Designing a minibinder for Sjogrens syndrome scleroderma autoantigen 1

How does a small helical protein cover a surface that mixes oily side chains with charges and backbone polar groups? Burying the oily parts is favorable, but polar groups stripped of water need new partners. That is the problem at this site on Sjogrens syndrome scleroderma autoantigen 1 from Euryarchaeota, formed mainly by a helix and neighboring loops.

Target sequence: MEEEEEINRMVRVLLSGGKMLSKRCEKCGAPMFELKGKELCVACHGRERSGLEVVSDKLLSKAIEISEKIEGEEDPKKLITDLEVLKEILELIKHLREMGVR

Starting binder, 84 residues: NEILEILALIEEELEKLEELAEEADEEDRKEILAQIQRIKEMREAAKKMPKKYRKMAYKVALQLAKELVRMFRKKIRRKKKQNQ

Structure prediction before any mutation:
């Protein structure tokens, strides 16, 4: 399943006008690609993105938990603390989405 | 042998691309033939890789060929509708 996703990412690079190079990635040994004048390891990039998607899912779950606490919280000091934590989590999620992470 | 099976499948897709090139207009035929050559070059590059990555490179070539067959079949059918 993960291998198929890596292959599909490589195919999308090729369909976008990229080129498969005869050299290999020094970190993982996968074929290197060129796209828009830039060399990249599609396998390493895909693994990093998949990891960030897991982090994004966990951040969203935590944000939902905090939102439920806020709904019932009437102590102003606790409310401010929870709102500050929620704000930081939402900023992290926003940053990840700007990087193309879902 | 799985590599031999993948290579045979690549040949099947290349045959489909050749058939599509015969059906295509001149512009699309040139593009299809260029893609056939690109896939052949990917196979030659893959031979130089260690076995693990050679298999992956062949799978990439196969999947690319399959997507190209699908794309050109759609393109040729659309052009036939435009000419009706």
């Amino acid at each position: 399943m993960e291998e198929e996703e890596e292959i599909n990412r490589m195919v999308r690079v090729l369909l976008s006008g990229g080129k498969m190079l005869s050299k290999r990635c020094e970190k993982c040994g996968a074929p290197m690609f060129e796209l828009k004048g830039k060399e990249l390891c599609v396998a390493c990039h895909g693994r990093e993105r998949s990891g960030l998607e897991v982090v994004s899912d966990k951040l969203l779950s935590k944000a939902i938990e905090i939102s439920e606490k806020i709904e019932g919280e009437e102590d102003p000091k606790k409310l401010i603390t929870d709102l500050e934590v929620l704000k930081e989590i939402l900023e992290l999620i926003k940053h990840l989405r700007e990087m193309g992470v879902r | 042998n799985e590599i031999l099976e993948i290579l045979a499948l690549i040949e099947e897709e290349l045959e489909k691309l050749e058939e599509l090139a015969e059906e295509a207009d001149e512009e699309d035929r040139k593009e299809i033939l260029a893609q056939i050559q690109r896939i052949k070059e990917m196979r030659e590059a893959a031979k130089k890789m260690p076995k693990k990555y050679r298999k992956m490179a062949y799978k990439v070539a196969l999947q690319l060929a399959k997507e190209l067959v699908r794309m050109f079949r759609k393109k040729i059918r659309r052009k036939k509708k435009q000419n009706q």

Every structure and effect on binding here is a computed estimate, not a measurement. Substitutions are always in the binder, and each mutant is built from and compared with the reference, the best design so far.

Mutant 1. Q: Arg38, in the binder's second helix, hydrogen-bonds to the backbone of target Leu14 and Gly18. True or false: Arg38→Gln is predicted to outperform the starting design. A: True, and it becomes the reference. Glutamine gives up those bonds and rests against target Lys19. A shorter, neutral side chain may sit more comfortably beside that lysine.

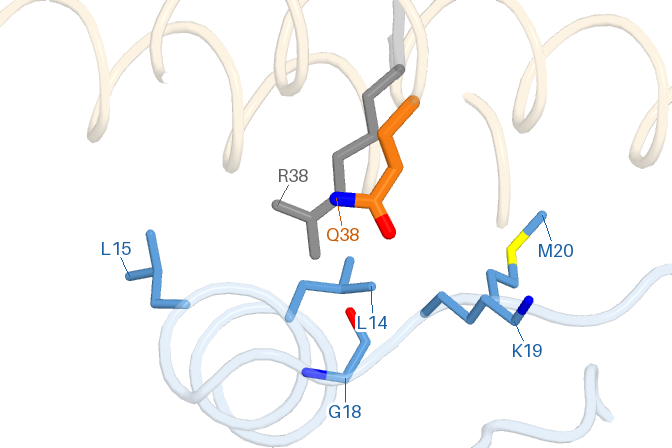
Arg38→Gln near target Leu14, Gly18 and Lys19, with the old side chain gray, the new one orange and target residues blue. Each close-up shows one of several predicted models, with close polar atoms joined by dashes; the discussion ignores those that don't recur across predictions.

Mutant 2. Q: Val60, in the binder's third helix, touches target Ile7 and Met10. Does Val60→Leu gain or lose affinity? A: It loses predicted affinity. Leucine reaches target Met10, Val11, Leu14 and Phe33, while contacts with target Met20 and Ser22 drop away elsewhere. The longer side chain may shift how the binder sits.

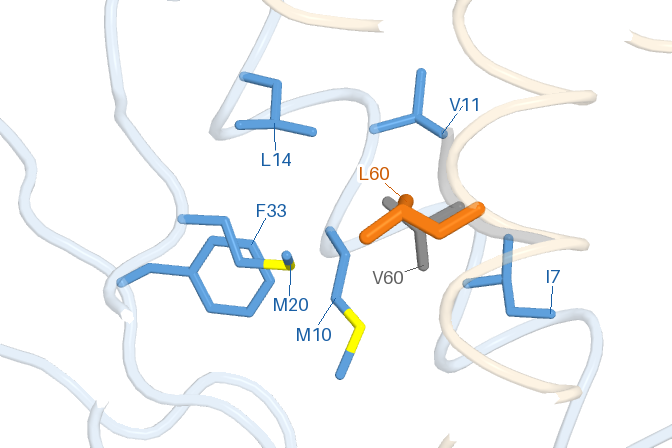
Val60→Leu among target Ile7, Met10, Val11, Leu14 and Phe33.

Mutant 3. Q: Leu64, in the third helix, lies against target Leu14 and Leu15. Might Leu64→Phe make a weaker binder? A: Not weaker, just equivalent in the prediction, so leucine stays. The ring meets the same leucines, suggesting that extra bulk fits but adds little.

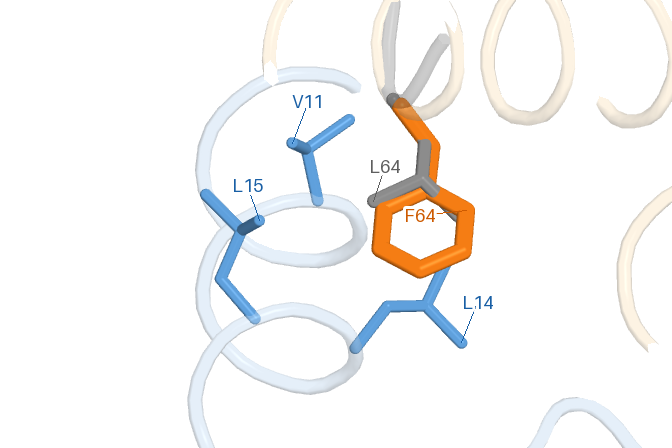
Leu64→Phe beside target Val11, Leu14 and Leu15.

Mutant 4. Q: Ala45 in the second helix touches target Ser22, while Met56 and Ala57 in the third touch target Met10 and Met20, respectively. True or false: Ala45→Ile + Met56→Phe + Ala57→Val is expected to outperform the reference. A: True, and all three are carried forward. Ile45 spans target Met20, Leu21 and Ser22; Phe56 covers target Glu3, Glu6, Ile7 and Met10; Val57 stays on target Met20. Broader burial probably helps, though no substitution can be credited alone.

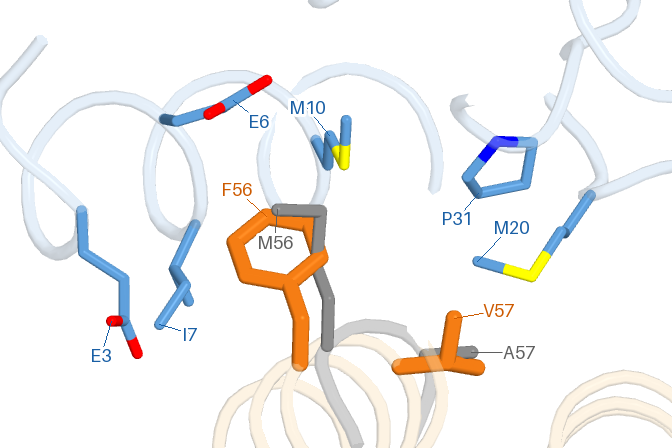
Met56→Phe + Ala57→Val with target Glu3, Glu6, Ile7, Met10 and Met20.

Mutant 5. Q: Gln38 skims the target around Lys19, Phe56 covers the target helix from Glu3 to Met10, and Val57 meets target Met20. Does Gln38→Glu + Phe56→Tyr + Val57→Leu gain or lose affinity? A: It loses a great deal of predicted affinity. Glu38 only grazes target Lys19, Tyr56 keeps just target Glu6 and Ile7, and Leu57 touches target Met20 and Pro31. Poorer coverage of the helix may contribute, but the effects cannot be separated.

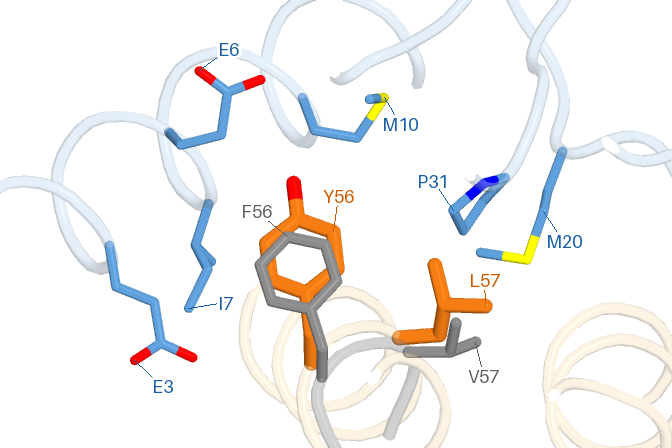
Phe56→Tyr + Val57→Leu with target Glu6, Ile7, Met10, Met20 and Pro31.

Mutant 6. Q: Met42, in the second helix, bridges target Leu14 and Met20; Ile45 lines target Met20 through Ser22; Glu67, in the third, brushes target Val11 and Leu15. Could you tell me whether Met42→Leu + Ile45→Trp + Glu67→Met weakens binding? A: Yes, it is predicted to be far weaker. The mutant cannot be placed reliably on the target, so contacts offer no explanation. Crowding by tryptophan is one possibility.

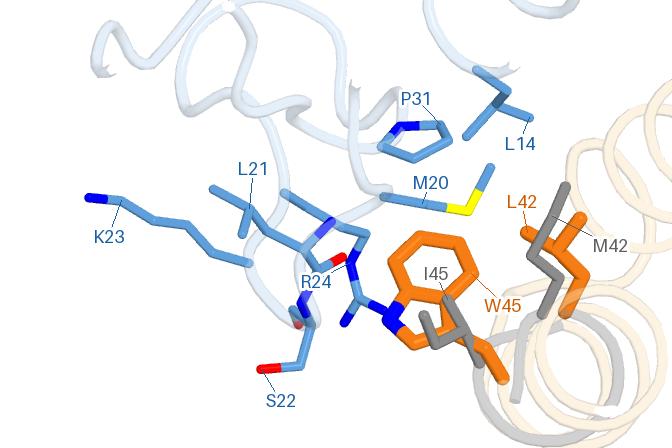
Met42→Leu + Ile45→Trp near target Leu14, Met20, Leu21 and Ser22.

Mutant 7. Q: Binder Met42 and Val57 share target Met20, and Phe56 lies along the target helix. True or false: Met42→Lys + Phe56→Trp + Val57→Thr would outperform the reference. A: False, it is predicted to underperform badly. No dependable binding geometry emerges. Bringing a charge and a hydroxyl to an oily patch could be costly, as could the larger ring.

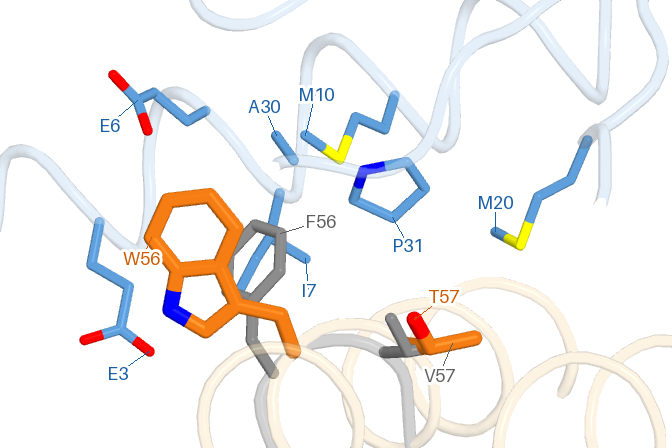
Phe56→Trp + Val57→Thr near target Ile7, Met10, Met20 and Pro31.

Mutant 8. Q: Met42 contacts target Leu14 and Met20, while in the third helix Glu67 grazes target Leu15 and Leu68 rests on it. Does Met42→Phe + Glu67→Leu + Leu68→Trp gain or lose affinity? A: Computed affinity falls sharply. The binder's position is too uncertain to read contacts from, but added hydrophobic bulk appears to be no substitute for fit.

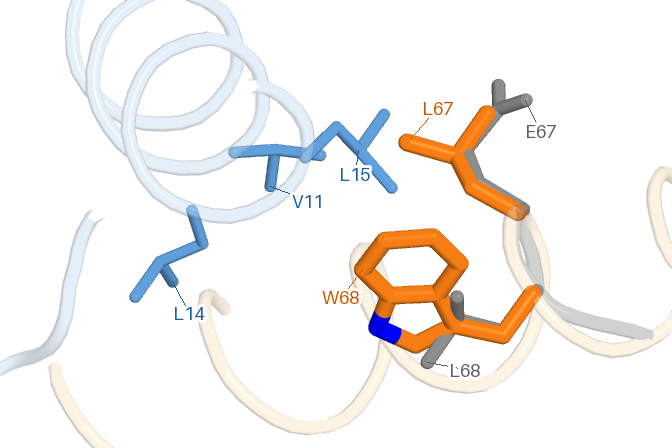
Glu67→Leu + Leu68→Trp, overlaid on the reference's pose, near target Val11, Leu14 and Leu15.

Mutant 9. Q: Ile45 lies along target Met20, Leu21 and Ser22. Might Ile45→His make a weaker binder? A: Yes, a weaker one in the prediction. Histidine retains only target Ser22, and neighboring contacts rearrange. A flat, polar ring probably follows this loop less well than isoleucine's branched hydrocarbon.

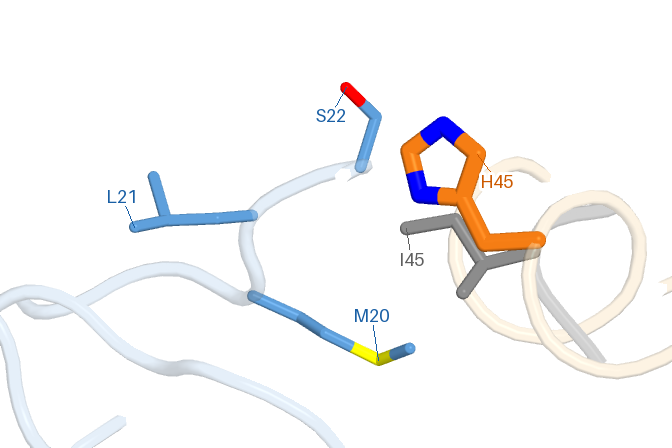
Ile45→His against target Met20, Leu21 and Ser22.

Mutant 10. Q: Pro50, in a binder loop, touches target Arg24. Tyr53, in the third helix, hydrogen-bonds to the backbone of target Cys28 and covers Gly29 and Ala30 beside it. Leu68 meets target Leu15. True or false: Pro50→Ala + Tyr53→Arg + Leu68→Lys would outperform the reference. A: False, it is expected to underperform. Ala50 makes no lasting contact, while Lys68 still touches target Leu15. Arg53 bonds to the backbone of target Cys28 and Gly29 but approaches target Arg24, so repulsion may offset those bonds.

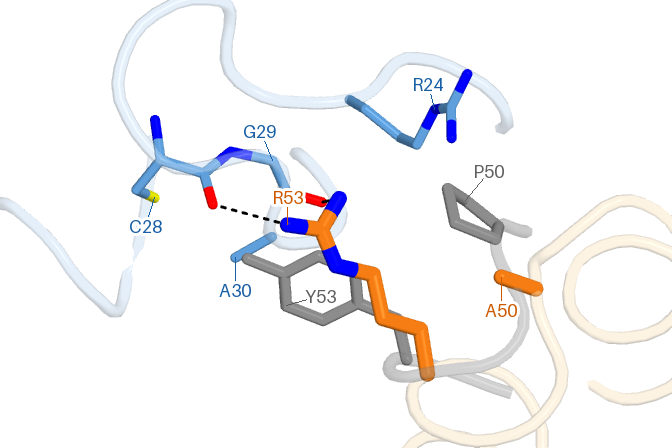
Pro50→Ala + Tyr53→Arg near target Arg24, Cys28, Gly29 and Ala30.

Mutant 11. Q: Tyr53 engages target Cys28 through Ala30, whereas binder Leu4 (first helix) and Lys55 (third) have no regular target partner. Does Leu4→Met + Tyr53→Pro + Lys55→Leu gain or lose affinity? A: Neither; predicted affinity is conserved, and the reference stands. Pro53 leans on target Arg24, and the other two remain out of contact. The tyrosine's hydrogen bond seems replaceable.

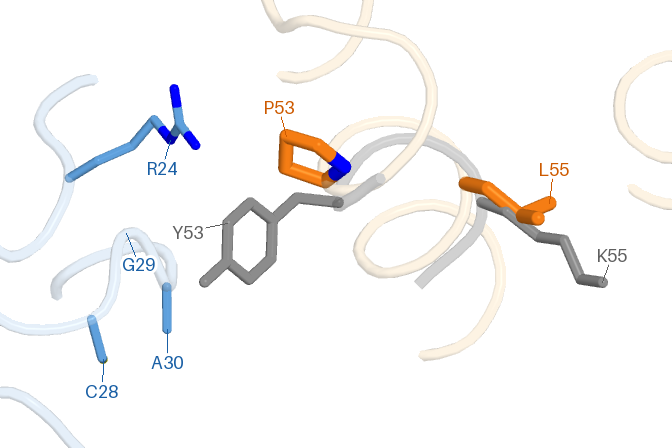
Tyr53→Pro + Lys55→Leu with target Arg24, Cys28, Gly29 and Ala30.

Mutant 12. Q: Val60 touches target Ile7 and Met10, Leu64 covers target Leu14 and Leu15, and Glu67 skims target Val11 and Leu15. Would Val60→Pro + Leu64→Val + Glu67→Arg weaken binding? A: Yes, modelled binding is much weaker. All three new residues touch the target helix, but binder Tyr53 loses its hydrogen bond and Phe56 leaves target Glu3. Proline lacks a backbone amide hydrogen and may distort the binder this far into a helix.

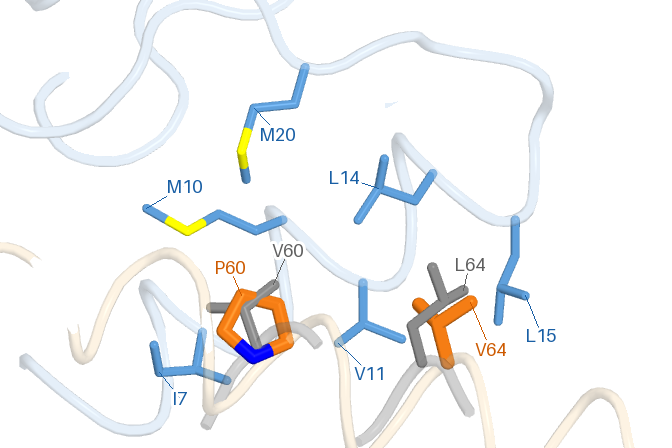
Val60→Pro + Leu64→Val along target Ile7, Met10, Val11, Leu14 and Leu15.

Mutant 13. Q: In the binder loop, Met49 touches target Arg24 and Pro31, and Pro50 shares that arginine; Glu67 just reaches the target helix. True or false: Met49→Phe + Pro50→Gln + Glu67→Ile would outperform the reference. A: False, its predicted binding is far poorer. With no trustworthy placement, the cause is unclear, although replacing proline and adding a ring might reshape the loop.

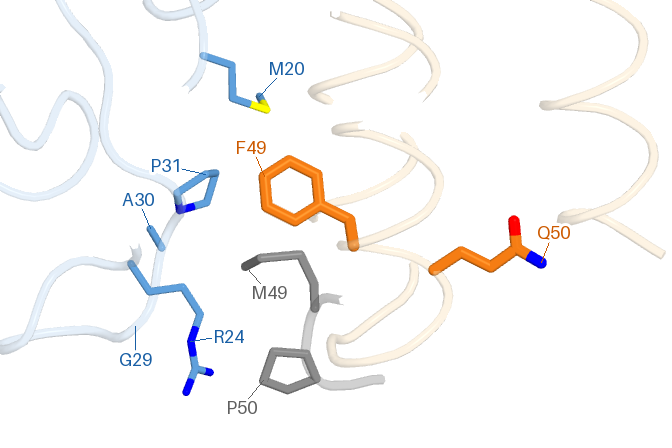
Met49→Phe + Pro50→Gln, overlaid on the reference's pose, near target Met20, Arg24 and Pro31.

Mutant 14. Q: Tyr53 meets target Cys28 through Ala30, Val60 target Ile7 and Met10, and Leu64 target Leu14 and Leu15. Does Tyr53→Ala + Val60→Leu + Leu64→Lys gain or lose affinity? A: Neither; computed affinity holds about level, and the reference is kept. Ala53 grazes target Arg24, Leu60 adds target Val11, Leu14 and Phe33, and Lys64 keeps target Leu14. Since Val60→Leu alone is unfavorable in mutant 2, its effect seems to depend on its neighbors.

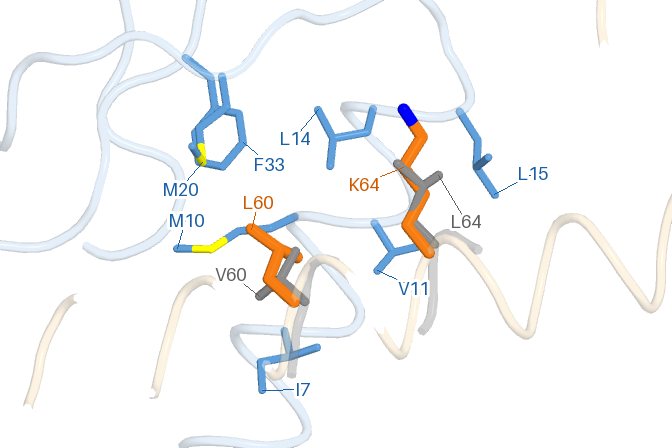
Val60→Leu + Leu64→Lys with target Ile7, Met10, Leu14, Leu15 and Phe33.

Mutant 15. Q: Ile45 lines target Met20 through Ser22, Met49 touches target Arg24 and Pro31, and Phe56 covers the target helix. Might Ile45→Phe + Met49→Lys + Phe56→Ser make a weaker binder? A: Yes, far weaker by prediction. Phe45 misses target Leu21, Lys49 hydrogen-bonds to the backbone of target Ser22, and Ser56 hardly reaches target Glu3. The new bond probably cannot repay the lost nonpolar packing.

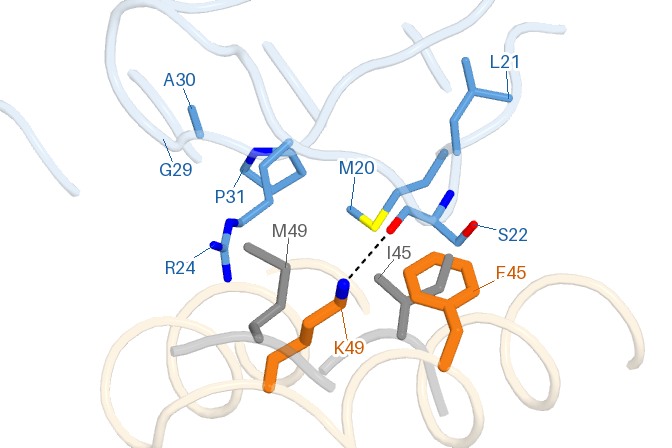
Ile45→Phe + Met49→Lys beside target Met20, Leu21, Ser22, Arg24 and Pro31.

Mutant 16. Q: Tyr53 engages target Cys28 through Ala30, Val57 touches target Met20, and Val60 meets target Ile7 and Met10. True or false: Tyr53→Pro + Val57→Met + Val60→Ile is predicted to outperform the reference. A: True, and it becomes the new reference. Pro53 meets target Arg24, Met57 stretches across target Met20, Arg24 and Pro31, and Ile60 keeps valine's partners. Methionine's reach and isoleucine's extra carbon may fill space more fully, though their shares are unresolved.

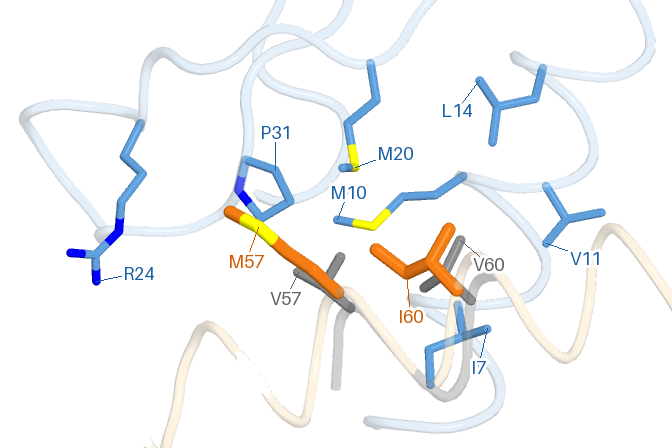
Val57→Met + Val60→Ile among target Ile7, Met10, Met20, Arg24 and Pro31.

Mutant 17. Q: Glu67 makes only glancing contact with target Leu15. Does Glu67→Gln gain or lose affinity? A: Neither; expected affinity is about the same, and glutamate stays. Glutamine merely brushes target Val11 and Leu15, so the negative charge at this edge seems to matter little.

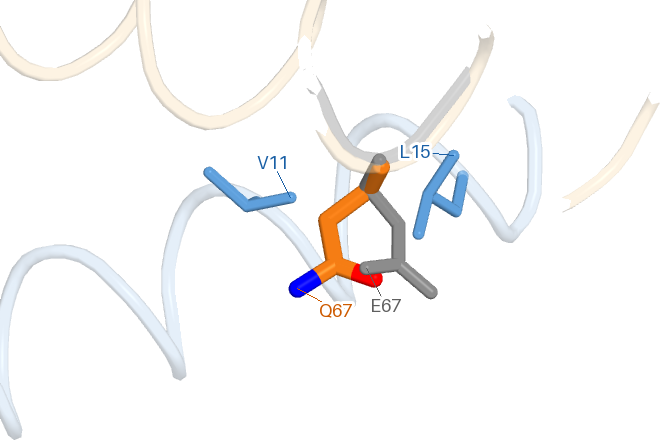
Glu67→Gln near target Val11 and Leu15.

Mutant 18. Q: Leu64 now touches target Val11, Leu14 and Leu15, while binder Leu7 (first helix) and Lys75 (third) make no persistent target contact. Could Leu7→Glu + Leu64→Phe + Lys75→Arg make a weaker binder? A: Not weaker, just equivalent as modelled, and the reference remains. Phe64 keeps the same partners and the other two stay unengaged, though binder Met71 leaves target Leu15. Again the ring appears tolerated without benefit.

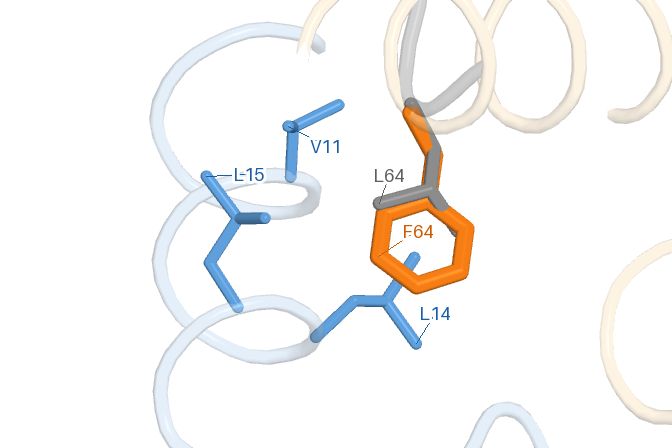
Leu64→Phe against target Val11, Leu14 and Leu15.

Mutant 19. Q: Ile60 sits against target Ile7 and Met10. True or false: Ile60→Leu would outperform the reference. A: False, it is predicted to underperform by a wide margin. Leucine touches the same residues, but binder Ile45 loses target Leu21 and binder Met49 loses target Arg24. Moving the side chain's branch point may unsettle packing across the interface, though the contacts hardly explain so large a drop.

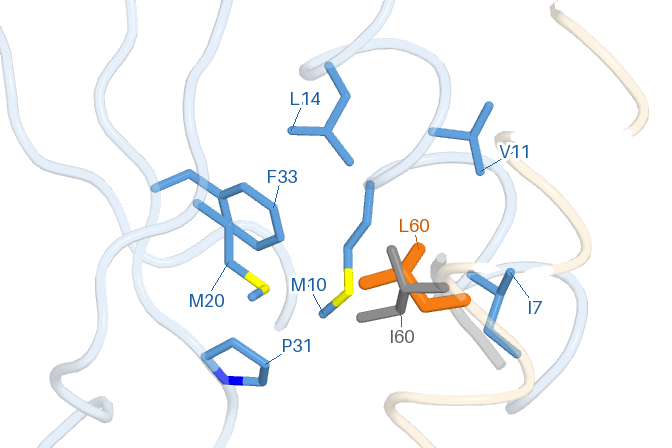
Ile60→Leu among target Ile7, Met10, Val11, Leu14 and Phe33.

The best design overall is mutant 16, which carries Arg38→Gln + Ala45→Ile + Tyr53→Pro + Met56→Phe + Ala57→Met + Val60→Ile relative to the start. It is predicted to bind far better than the starting design, with a confidently modelled interface.

Final sequence: NEILEILALIEEELEKLEELAEEADEEDRKEILAQIQQIKEMREIAKKMPKKPRKFMYKIALQLAKELVRMFRKKIRRKKKQNQ

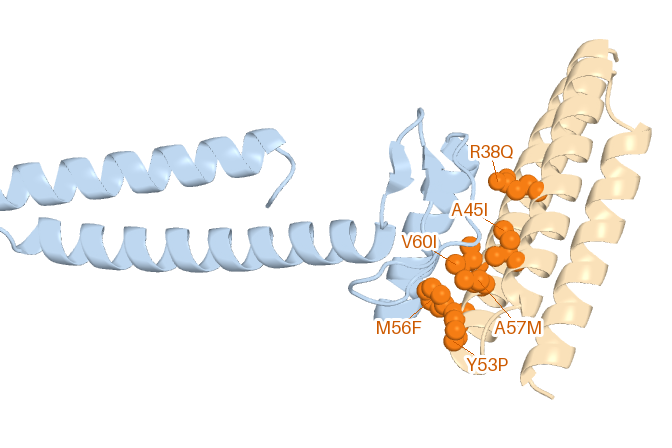
The whole final complex, with the target pale blue, the binder pale orange and side chains that differ from the start as orange spheres.

What does this target want from a binder? The predictions favor a closely fitted, mostly nonpolar face. Binder Phe56, Ile60, Gln63, Leu64, Leu68 and Met71 follow the target helix over Ile7, Met10, Val11, Leu14 and Leu15, while binder Lys59 forms a salt bridge with target Glu3. Binder Met42, Ile45, Met49, Pro53 and Met57 cover the target loops around Met20, Ser22, Arg24 and Pro31.

Single substitutions give the clearest predicted preferences: neutral glutamine over arginine at binder position 38, isoleucine over histidine at 45, and a side chain branched next to the backbone, valine or isoleucine, over leucine at 60. Phenylalanine at 56 and methionine at 57 have support only in combinations, while positions 53 and 64 accept several side chains. Also on the evidence of combinations, the predictions discourage proline at 60, arginine at 53 beside target Arg24, polar replacements at 42, 49, 56 and 57, and large rings at 42, 45, 49 and 68.